Scientist: The target is the ribonuclease P protein component from Hyphomicrobium: MAPPTIKKRREFLWVRNGRRHSAAAFVVEARARQNVAGADAEARFGYTVSKKVGGAVVRNRVRRRLRALTAALAPEQTLPGFDYVLIARSAAVERDFTALKNDLDVALARVHQPSGQKRRGSKNP

The starting nanobody, numbered sequentially along its chain, is: EVQLVESGGGLVQPGGSLTLSCAASGFTFSSYLMAWYRQAPGKKRELVAYILSNGNANYMKSVKGRFTISRDNAKNSVYLQMNSLRAEDTAVYYCAADLWYTLGDYWGQGTLVTVSS

Computed backbone of the complex, before any changes:
Amino acid sequence: MAPPTIKKRREFLWVRNGRRHSAAAFVVEARARQNVAGADAEARFGYTVSKKVGGAVVRNRVRRRLRALTAALAPEQTLPGFDYVLIARSAAVERDFTALKNDLDVALARVHQPSGQKRRGSKNP
Amino acid sequence: EVQLVESGGGLVQPGGSLTLSCAASGFTFSSYLMAWYRQAPGKKRELVAYILSNGNANYMKSVKGRFTISRDNAKNSVYLQMNSLRAEDTAVYYCAADLWYTLGDYWGQGTLVTVSS
Repeated sequence: MAPPTIKKRREFLWVRNGRRHSAAAFVVEARARQNVAGADAEARFGYTVSKKVGGAVVRNRVRRRLRALTAALAPEQTLPGFDYVLIARSAAVERDFTALKNDLDVALARVHQPSGQKRRGSKNP
Repeated sequence: EVQLVESGGGLVQPGGSLTLSCAASGFTFSSYLMAWYRQAPGKKRELVAYILSNGNANYMKSVKGRFTISRDNAKNSVYLQMNSLRAEDTAVYYCAADLWYTLGDYWGQGTLVTVSS
């Protein structure tokens, strides 16, 4: 099942200020949506593939690879009500699909971890 | 100075219920996403549920249908109603606050929940 996709530019801009992790073939950005309603809110994915990656045919191939990658995720690997954006890097053109899968698993685990600057309800001196 | 103080933890039998509370101060509470995390012995801290500033709630699959998160912006408080408790719910529960919707900028010292016969 393909996950729902982020379509609007303002939604991509919202996620850009979220948590991020850089992997070899892509950057993952993650953020909770402001306007999520109801139970069972699905995670959504956006894909940004710039001209730095290649010409139009190459960029479309990369988008298809990234969509296949996120379609293969187990439901437990994403958070309800979250938006995720994968920003392709040049390595996404030819990187082995199993390596892409491992990269994404690591990236999702990282963007879901709490901030390292957390204090137990107060700042430390 | 941001403070989050959890309370309501304790010992409960399987199938039982508890309500956790979190009192917040030092920030504009109504603007923040609030969340509950938990950490079982030997496990990583994991998200349980979160609630947006407008009151919309989201739950991890393991607790959906059993737990309810709510907030009272007038009292600067967030709550976690835990029903149908199971042994695997045993953990220290942490209240967290997040202005940027990125999960967990601040959190408290935690409150222990033990589910045991």

Colleague: All structures and binding effects here are computed estimates, untested by experiment.

Scientist: The first trial is Tyr106Glu in the binder's CDR3, where the tyrosine only grazes target Arg119. How do you rate it for binding?

Colleague: Very harmful, by prediction. The variant has no reliable placement on the target. Such a faint original contact doesn't explain the loss, but a nearby arginine is evidently no guarantee that an acid will suit.

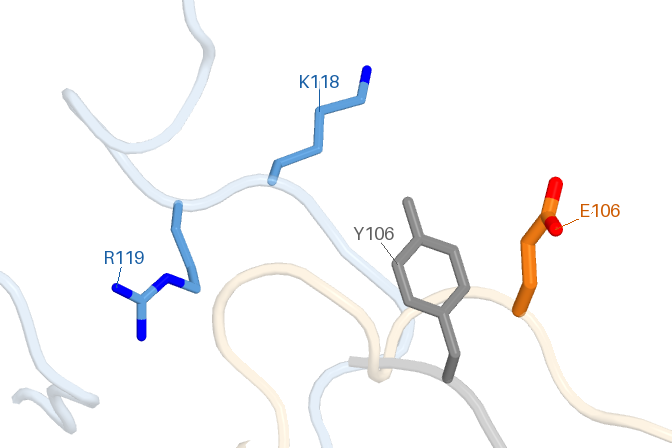
Tyr106Glu is shown with the old side chain gray, the new one orange, and target Lys118 and Arg119 blue. Only one of the repeated predictions is pictured each time, with dashes for its possible hydrogen bonds; the text counts only contacts that most of the models share.

Scientist: Binder Asn58, in CDR2, lightly touches target Val36, Gly38, Ala41, Pro80 and Gly81, while binder Gly104 brushes target Ser115. Does Asn58Thr/Gly104Trp sacrifice binding strength?

Colleague: Yes, predicted strength drops, and the binding geometry becomes uncertain. Tryptophan may be too bulky in place of glycine, but either mutation could be responsible.

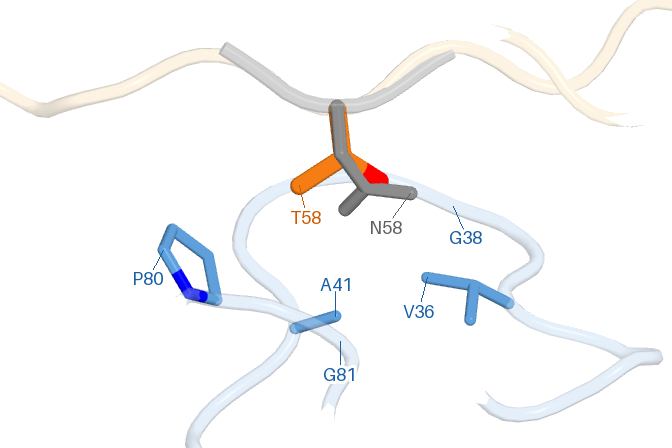
Asn58Thr is shown with target Val36, Gly38, Ala41, Pro80 and Gly81.

Scientist: Binder Phe29, in CDR1, has no lasting target contact, Asn58 has only those light ones, and Trp100 hydrogen-bonds through its backbone to target Arg31. Would Phe29Ile/Asn58Phe/Trp100Asp make a stronger or weaker binder?

Colleague: Neither; it is predicted to be comparable, so the start remains the working design. Phe58 rests against target Val36, Pro80 and Gly81, and Asp100 keeps the backbone bond, but binder Leu52 loses contact with target Gln34. Gains and losses may cancel.

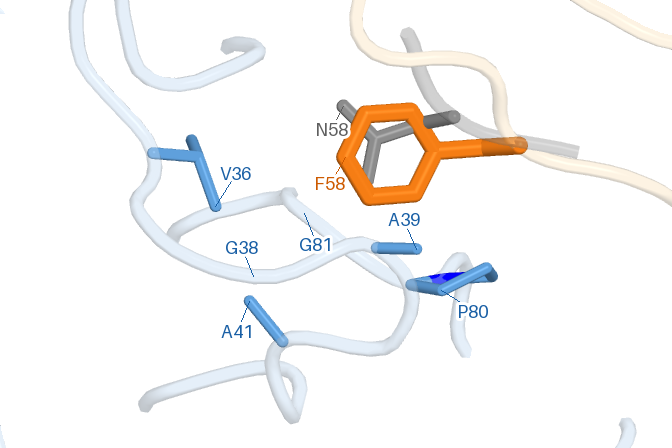
Asn58Phe is shown with target Val36, Ala39, Ala41, Pro80 and Gly81.

Scientist: Rate Asn58Phe/Trp100Gly/Leu103Pro. Besides positions 58 and 100, it alters binder Leu103, which lies against target Phe82 and makes a backbone hydrogen bond to target Arg19.

Colleague: Harmful, the predictions suggest, with no dependable bound arrangement. Proline could distort the backbone that bonds to Arg19, though this trial doesn't isolate it.

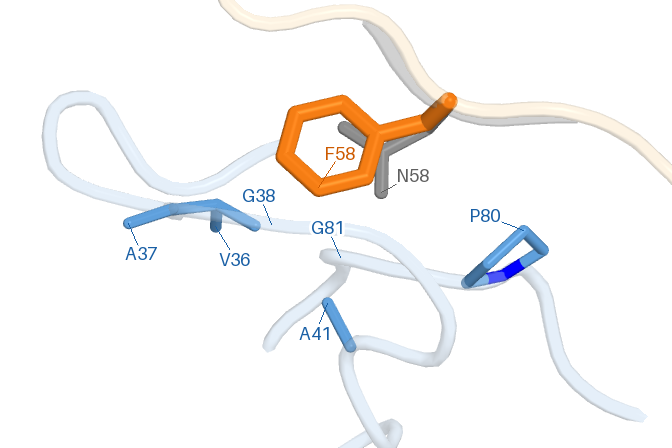
Asn58Phe is overlaid on the earlier design's pose, near target Val36, Ala37, Gly38 and Pro80.

Scientist: Binder Tyr50, in CDR2, sits against target Ala32 and Phe82 and hydrogen-bonds to the backbone of target Pro80. Does Tyr50Trp sacrifice strength?

Colleague: Yes, a large loss is predicted, and the variant cannot be placed with confidence. Tryptophan is larger and lacks the hydroxyl, so it probably spoils both the fit and the hydrogen bond.

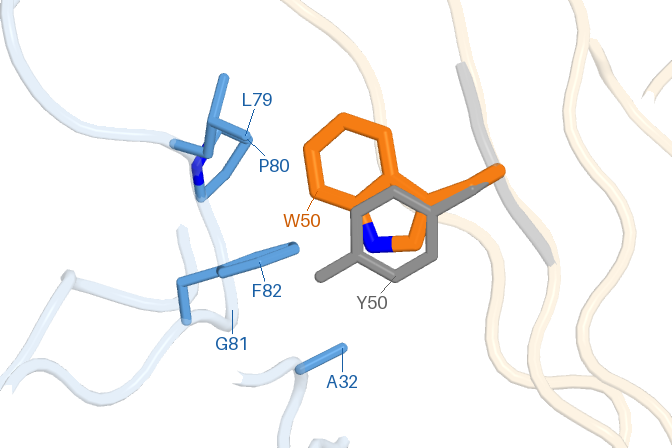
Tyr50Trp is overlaid on the earlier design's pose, with target Ala32, Leu79, Pro80 and Phe82.

Scientist: Would Trp100Gly alone, at the residue bonded to target Arg31, give a stronger or weaker binder?

Colleague: Neither; expected binding is about the same, and the working design keeps Trp100. Glycine still makes the bond, as aspartate does. Because that bond uses the backbone, the side chain seems to matter little.

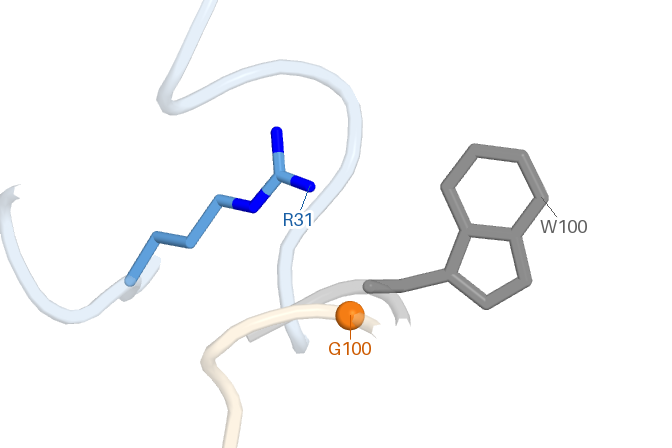
Trp100Gly is shown beside target Arg31.

Scientist: How do you rate Asn58Leu/Gly104Ala? The old residues only skim the target, around Val36 and Pro80 for the asparagine and at Ser115 for the glycine.

Colleague: Beneficial, according to the predictions, and it becomes the working design. Leu58 settles against target Val36 and Pro80, while Ala104 still hardly reaches Ser115. Leucine plausibly suits that nonpolar patch better than a polar amide, although the two mutations arrive together.

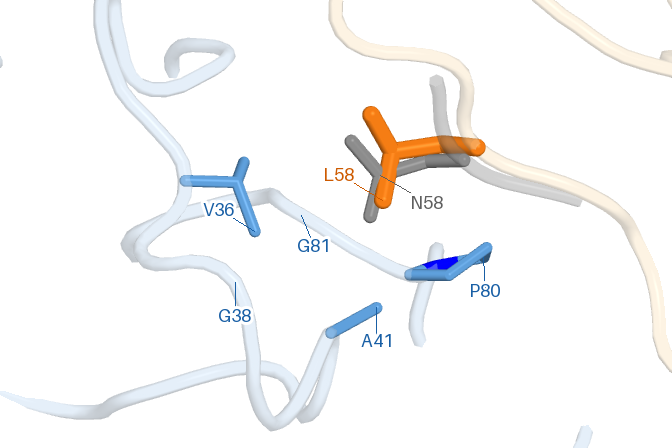
Asn58Leu is shown with target Val36, Gly38, Ala41, Pro80 and Gly81.

Scientist: Binder Leu52, in CDR2, leans on target Gln34. Does Leu52Phe cost binding strength?

Colleague: Yes, computed binding is weaker, so Leu52 stays. Phe52 reaches target Val36 as well as Gln34, and binder Leu103 picks up target Leu79, but binder Tyr50 loses target Ala32. The ring may unsettle its neighbor, so added contact need not mean a better fit.

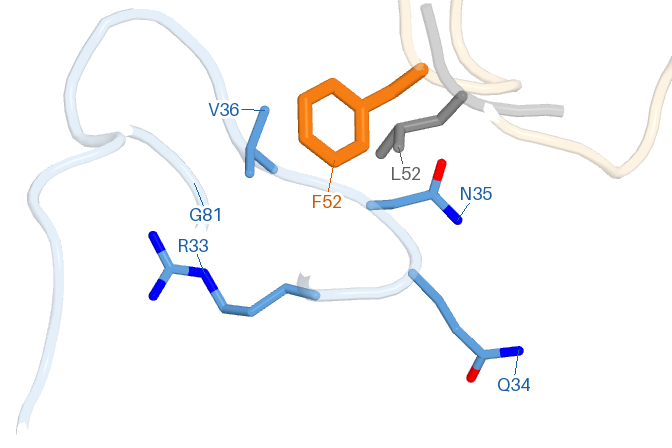
Leu52Phe is shown with target Arg33, Gln34, Asn35, Val36 and Gly81.

Scientist: In the working design, Trp100 bonds to target Arg31 and touches Ser122, while binder Leu103 lies against target Arg19 and His112. Would Trp100Gly/Leu103Glu be stronger or weaker?

Colleague: Much weaker, by prediction, with no trustworthy placement. Trp100Gly alone is neutral in the starting design, so suspicion falls on Leu103Glu. The site probably favors a nonpolar side chain over a charge, despite the neighboring arginine.

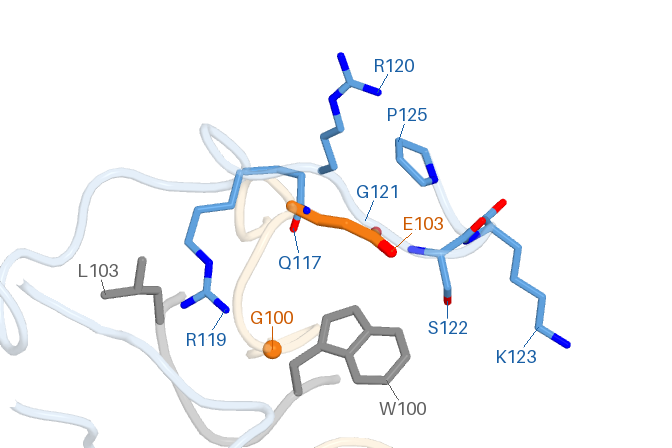
Trp100Gly/Leu103Glu is overlaid on the earlier design's pose, with target Gln117, Arg119, Arg120, Ser122 and Lys123.

Scientist: Rate Ala104Gly, which removes a methyl group from the binder residue grazing target Ser115.

Colleague: Neutral, as modeled, so Ala104 stays. Gly104 makes a backbone hydrogen bond to Ser115, and binder Tyr101 gains contact with target Arg33, without clear benefit. This points to Asn58Leu as the source of the earlier gain.

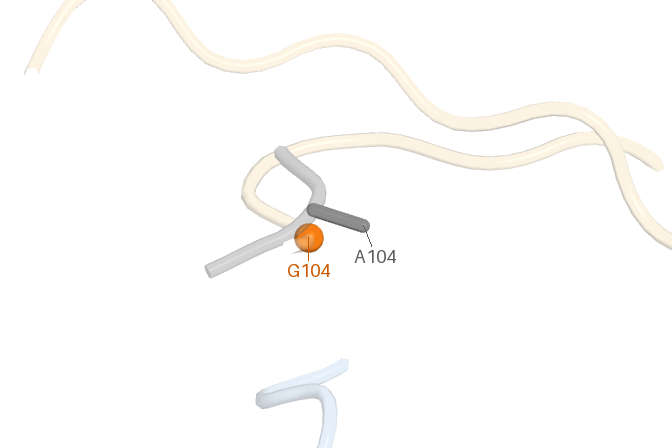
Ala104Gly is shown with no target residue close enough to be drawn.

Scientist: Binder Leu103 contacts target Arg19 and His112, and binder Tyr106 now just brushes target Asn124. Does Leu103Tyr/Tyr106Ser sacrifice strength?

Colleague: Yes, predicted strength falls sharply, and no convincing complex emerges. Tyrosine may crowd position 103, or the ring at 106 may matter more than its contacts suggest, as Tyr106Glu also implies. The effects can't be separated here.

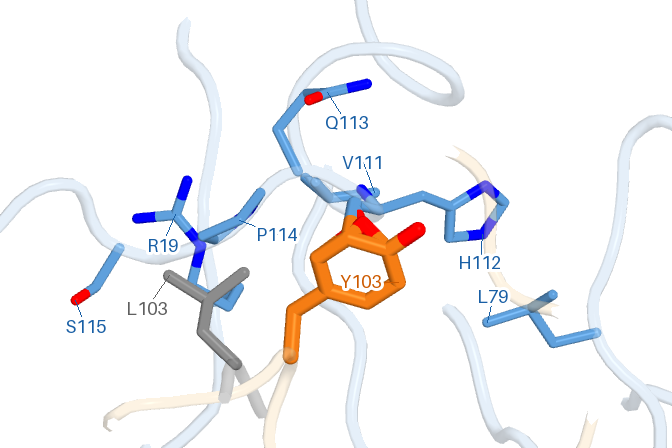
Leu103Tyr is shown with target Arg19, Leu79, Val111, His112 and Pro114.

Scientist: Binder Leu52 touches target Gln34, binder Asn56 hydrogen-bonds to the backbone of target Val36, and binder Leu99 has no consistent partner. Would Leu52Tyr/Asn56Tyr/Leu99Ile be stronger or weaker?

Colleague: Stronger, the predictions say, and all three enter the working design. The binder shifts position. Tyr52 contacts target Arg33 and Val36 and bonds to the Arg33 backbone, while Tyr56 rests on Val36 and bonds to the backbone of target Gly38. Ile99 makes no steady contact, binder Tyr50 loses target Ala32, and binder Leu58 loses Val36.

Tyrosine may suit this target loop by pairing a ring for packing with a hydroxyl for exposed backbone, which Phe52 lacks. No single mutation can take the credit, though, and losing the Ala32 contact is apparently tolerable here.

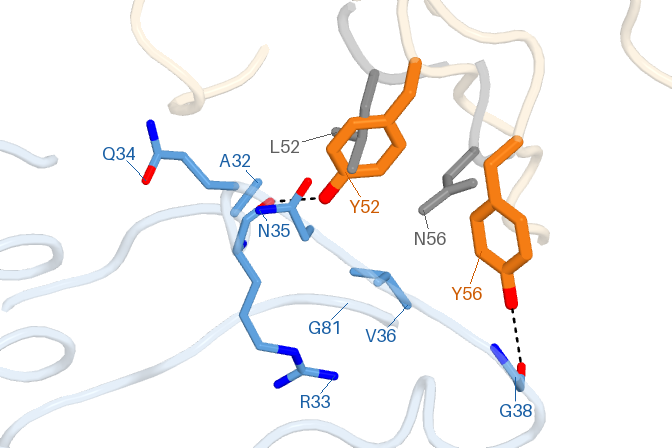
Leu52Tyr/Asn56Tyr is shown with target Arg33, Gln34, Val36, Gly38 and Gly81.

Scientist: Binder Leu58 now sits against target Ala41 and Pro80. How do you rate Leu58Phe?

Colleague: Beneficial, by prediction, and it joins the working design. Phe58 keeps both contacts and adds target Val36 and Ala39, so the broader ring probably covers the nonpolar patch better. Binder Tyr52 and Asn54 gain hydrogen bonds to the target backbone at Gly81 and Val36, respectively, and binder Tyr56 trades its Gly38 bond for contact with Ala39. Tyr52 stops packing against target Arg33, as does binder Ala104 against target Pro114. The earlier trials containing Phe58 show no gain, perhaps because of their other mutations or different neighbors.

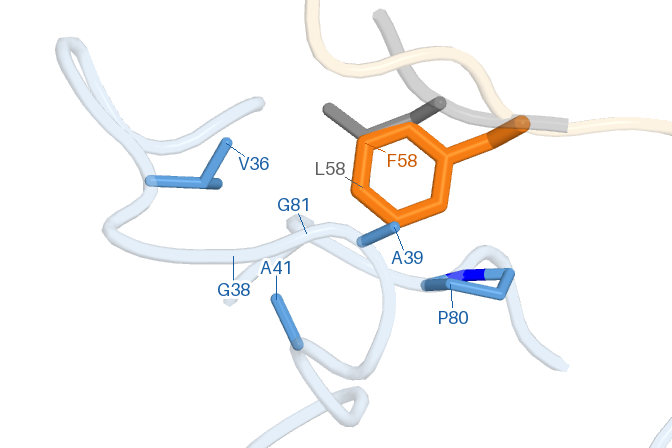
Leu58Phe is shown with target Val36, Gly38, Ala39, Ala41 and Pro80.

Scientist: Binder Tyr52 now touches target Gln34 and Val36 and bonds to the Gly81 backbone, while binder Phe58 covers that patch. Does Tyr52Trp/Phe58Leu sacrifice strength?

Colleague: Yes, the predicted loss is large. Leu58 holds only target Pro80. Trp52 contacts target Val36 and Gly81 and bonds to the Arg33 backbone instead, while binder Tyr56 swaps Ala39 back for the Gly38 bond. Undoing Leu58Phe likely explains part of the loss, and tryptophan may add to it.

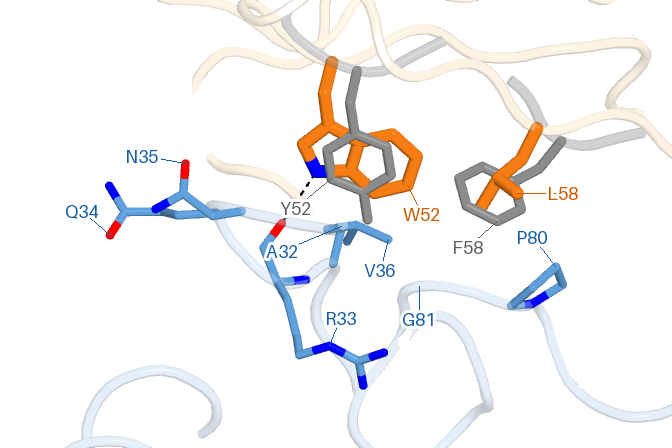
Tyr52Trp/Phe58Leu is shown with target Arg33, Gln34, Val36, Pro80 and Gly81.

Scientist: Binder Tyr101, in CDR3, nestles against target Trp14, Ala32 and Gln34, with a backbone-to-backbone hydrogen bond to Ala32. Binder Tyr52 still meets target Gln34, Val36 and Gly81. Would Tyr52Asp/Tyr101Lys be stronger or weaker?

Colleague: Far weaker, as computed, with no reliable binding geometry. Replacing two rings with charged side chains probably removes important packing, though the share of each is unknown.

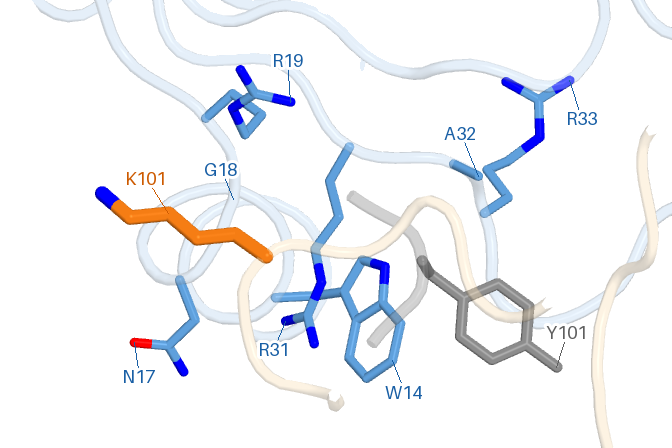
Tyr101Lys is overlaid on the earlier design's pose, with target Trp14, Asn17, Arg19, Arg31 and Ala32.

Scientist: Which design ranks best overall?

Colleague: The one carrying Leu52Tyr/Asn56Tyr/Asn58Phe/Leu99Ile/Gly104Ala. It is predicted to bind far better than the start, with moderate confidence in its modeled interface. Its sequence is: EVQLVESGGGLVQPGGSLTLSCAASGFTFSSYLMAWYRQAPGKKRELVAYIYSNGYAFYMKSVKGRFTISRDNAKNSVYLQMNSLRAEDTAVYYCAADIWYTLADYWGQGTLVTVSS

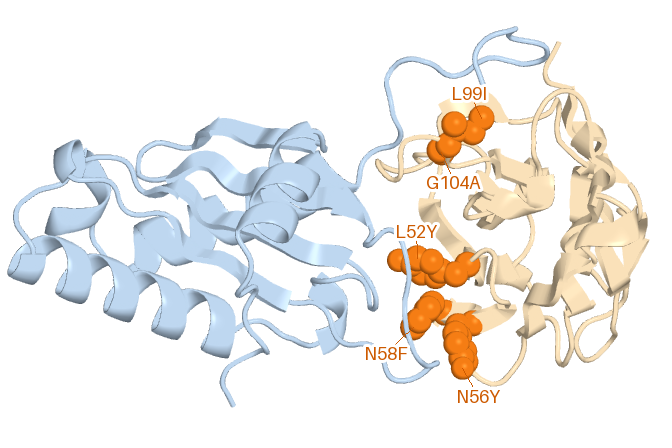
The final complex is shown with the target pale blue, the binder pale orange, and side chains that differ from the start as orange spheres.

Scientist: What does this target want from a binder?

Colleague: The predictions favor an aromatic CDR2 against the target loops around Val36 and Pro80. That means tyrosines at binder positions 50, 52 and 56, combining packing with hydrogen bonds to the target backbone, and phenylalanine at 58 across the nonpolar patch.

In CDR3, they favor keeping Tyr101 against target Trp14, Ala32 and Gln34, and a nonpolar Leu103 against target Leu79, Phe82 and His112. They also favor Tyr106, which in the final model lies along the target's tail at Arg119, Ser122, Asn124 and Pro125. Binder position 100 works through its backbone and tolerates change, while 104 accepts glycine or alanine.

They argue against tryptophan at 50, phenylalanine at 52 and glutamate at 106. Less certainly, because the evidence comes from combined mutations, they disfavor charges at 52, 101 and 103, tryptophan at 52 or 104, and proline or tyrosine at 103.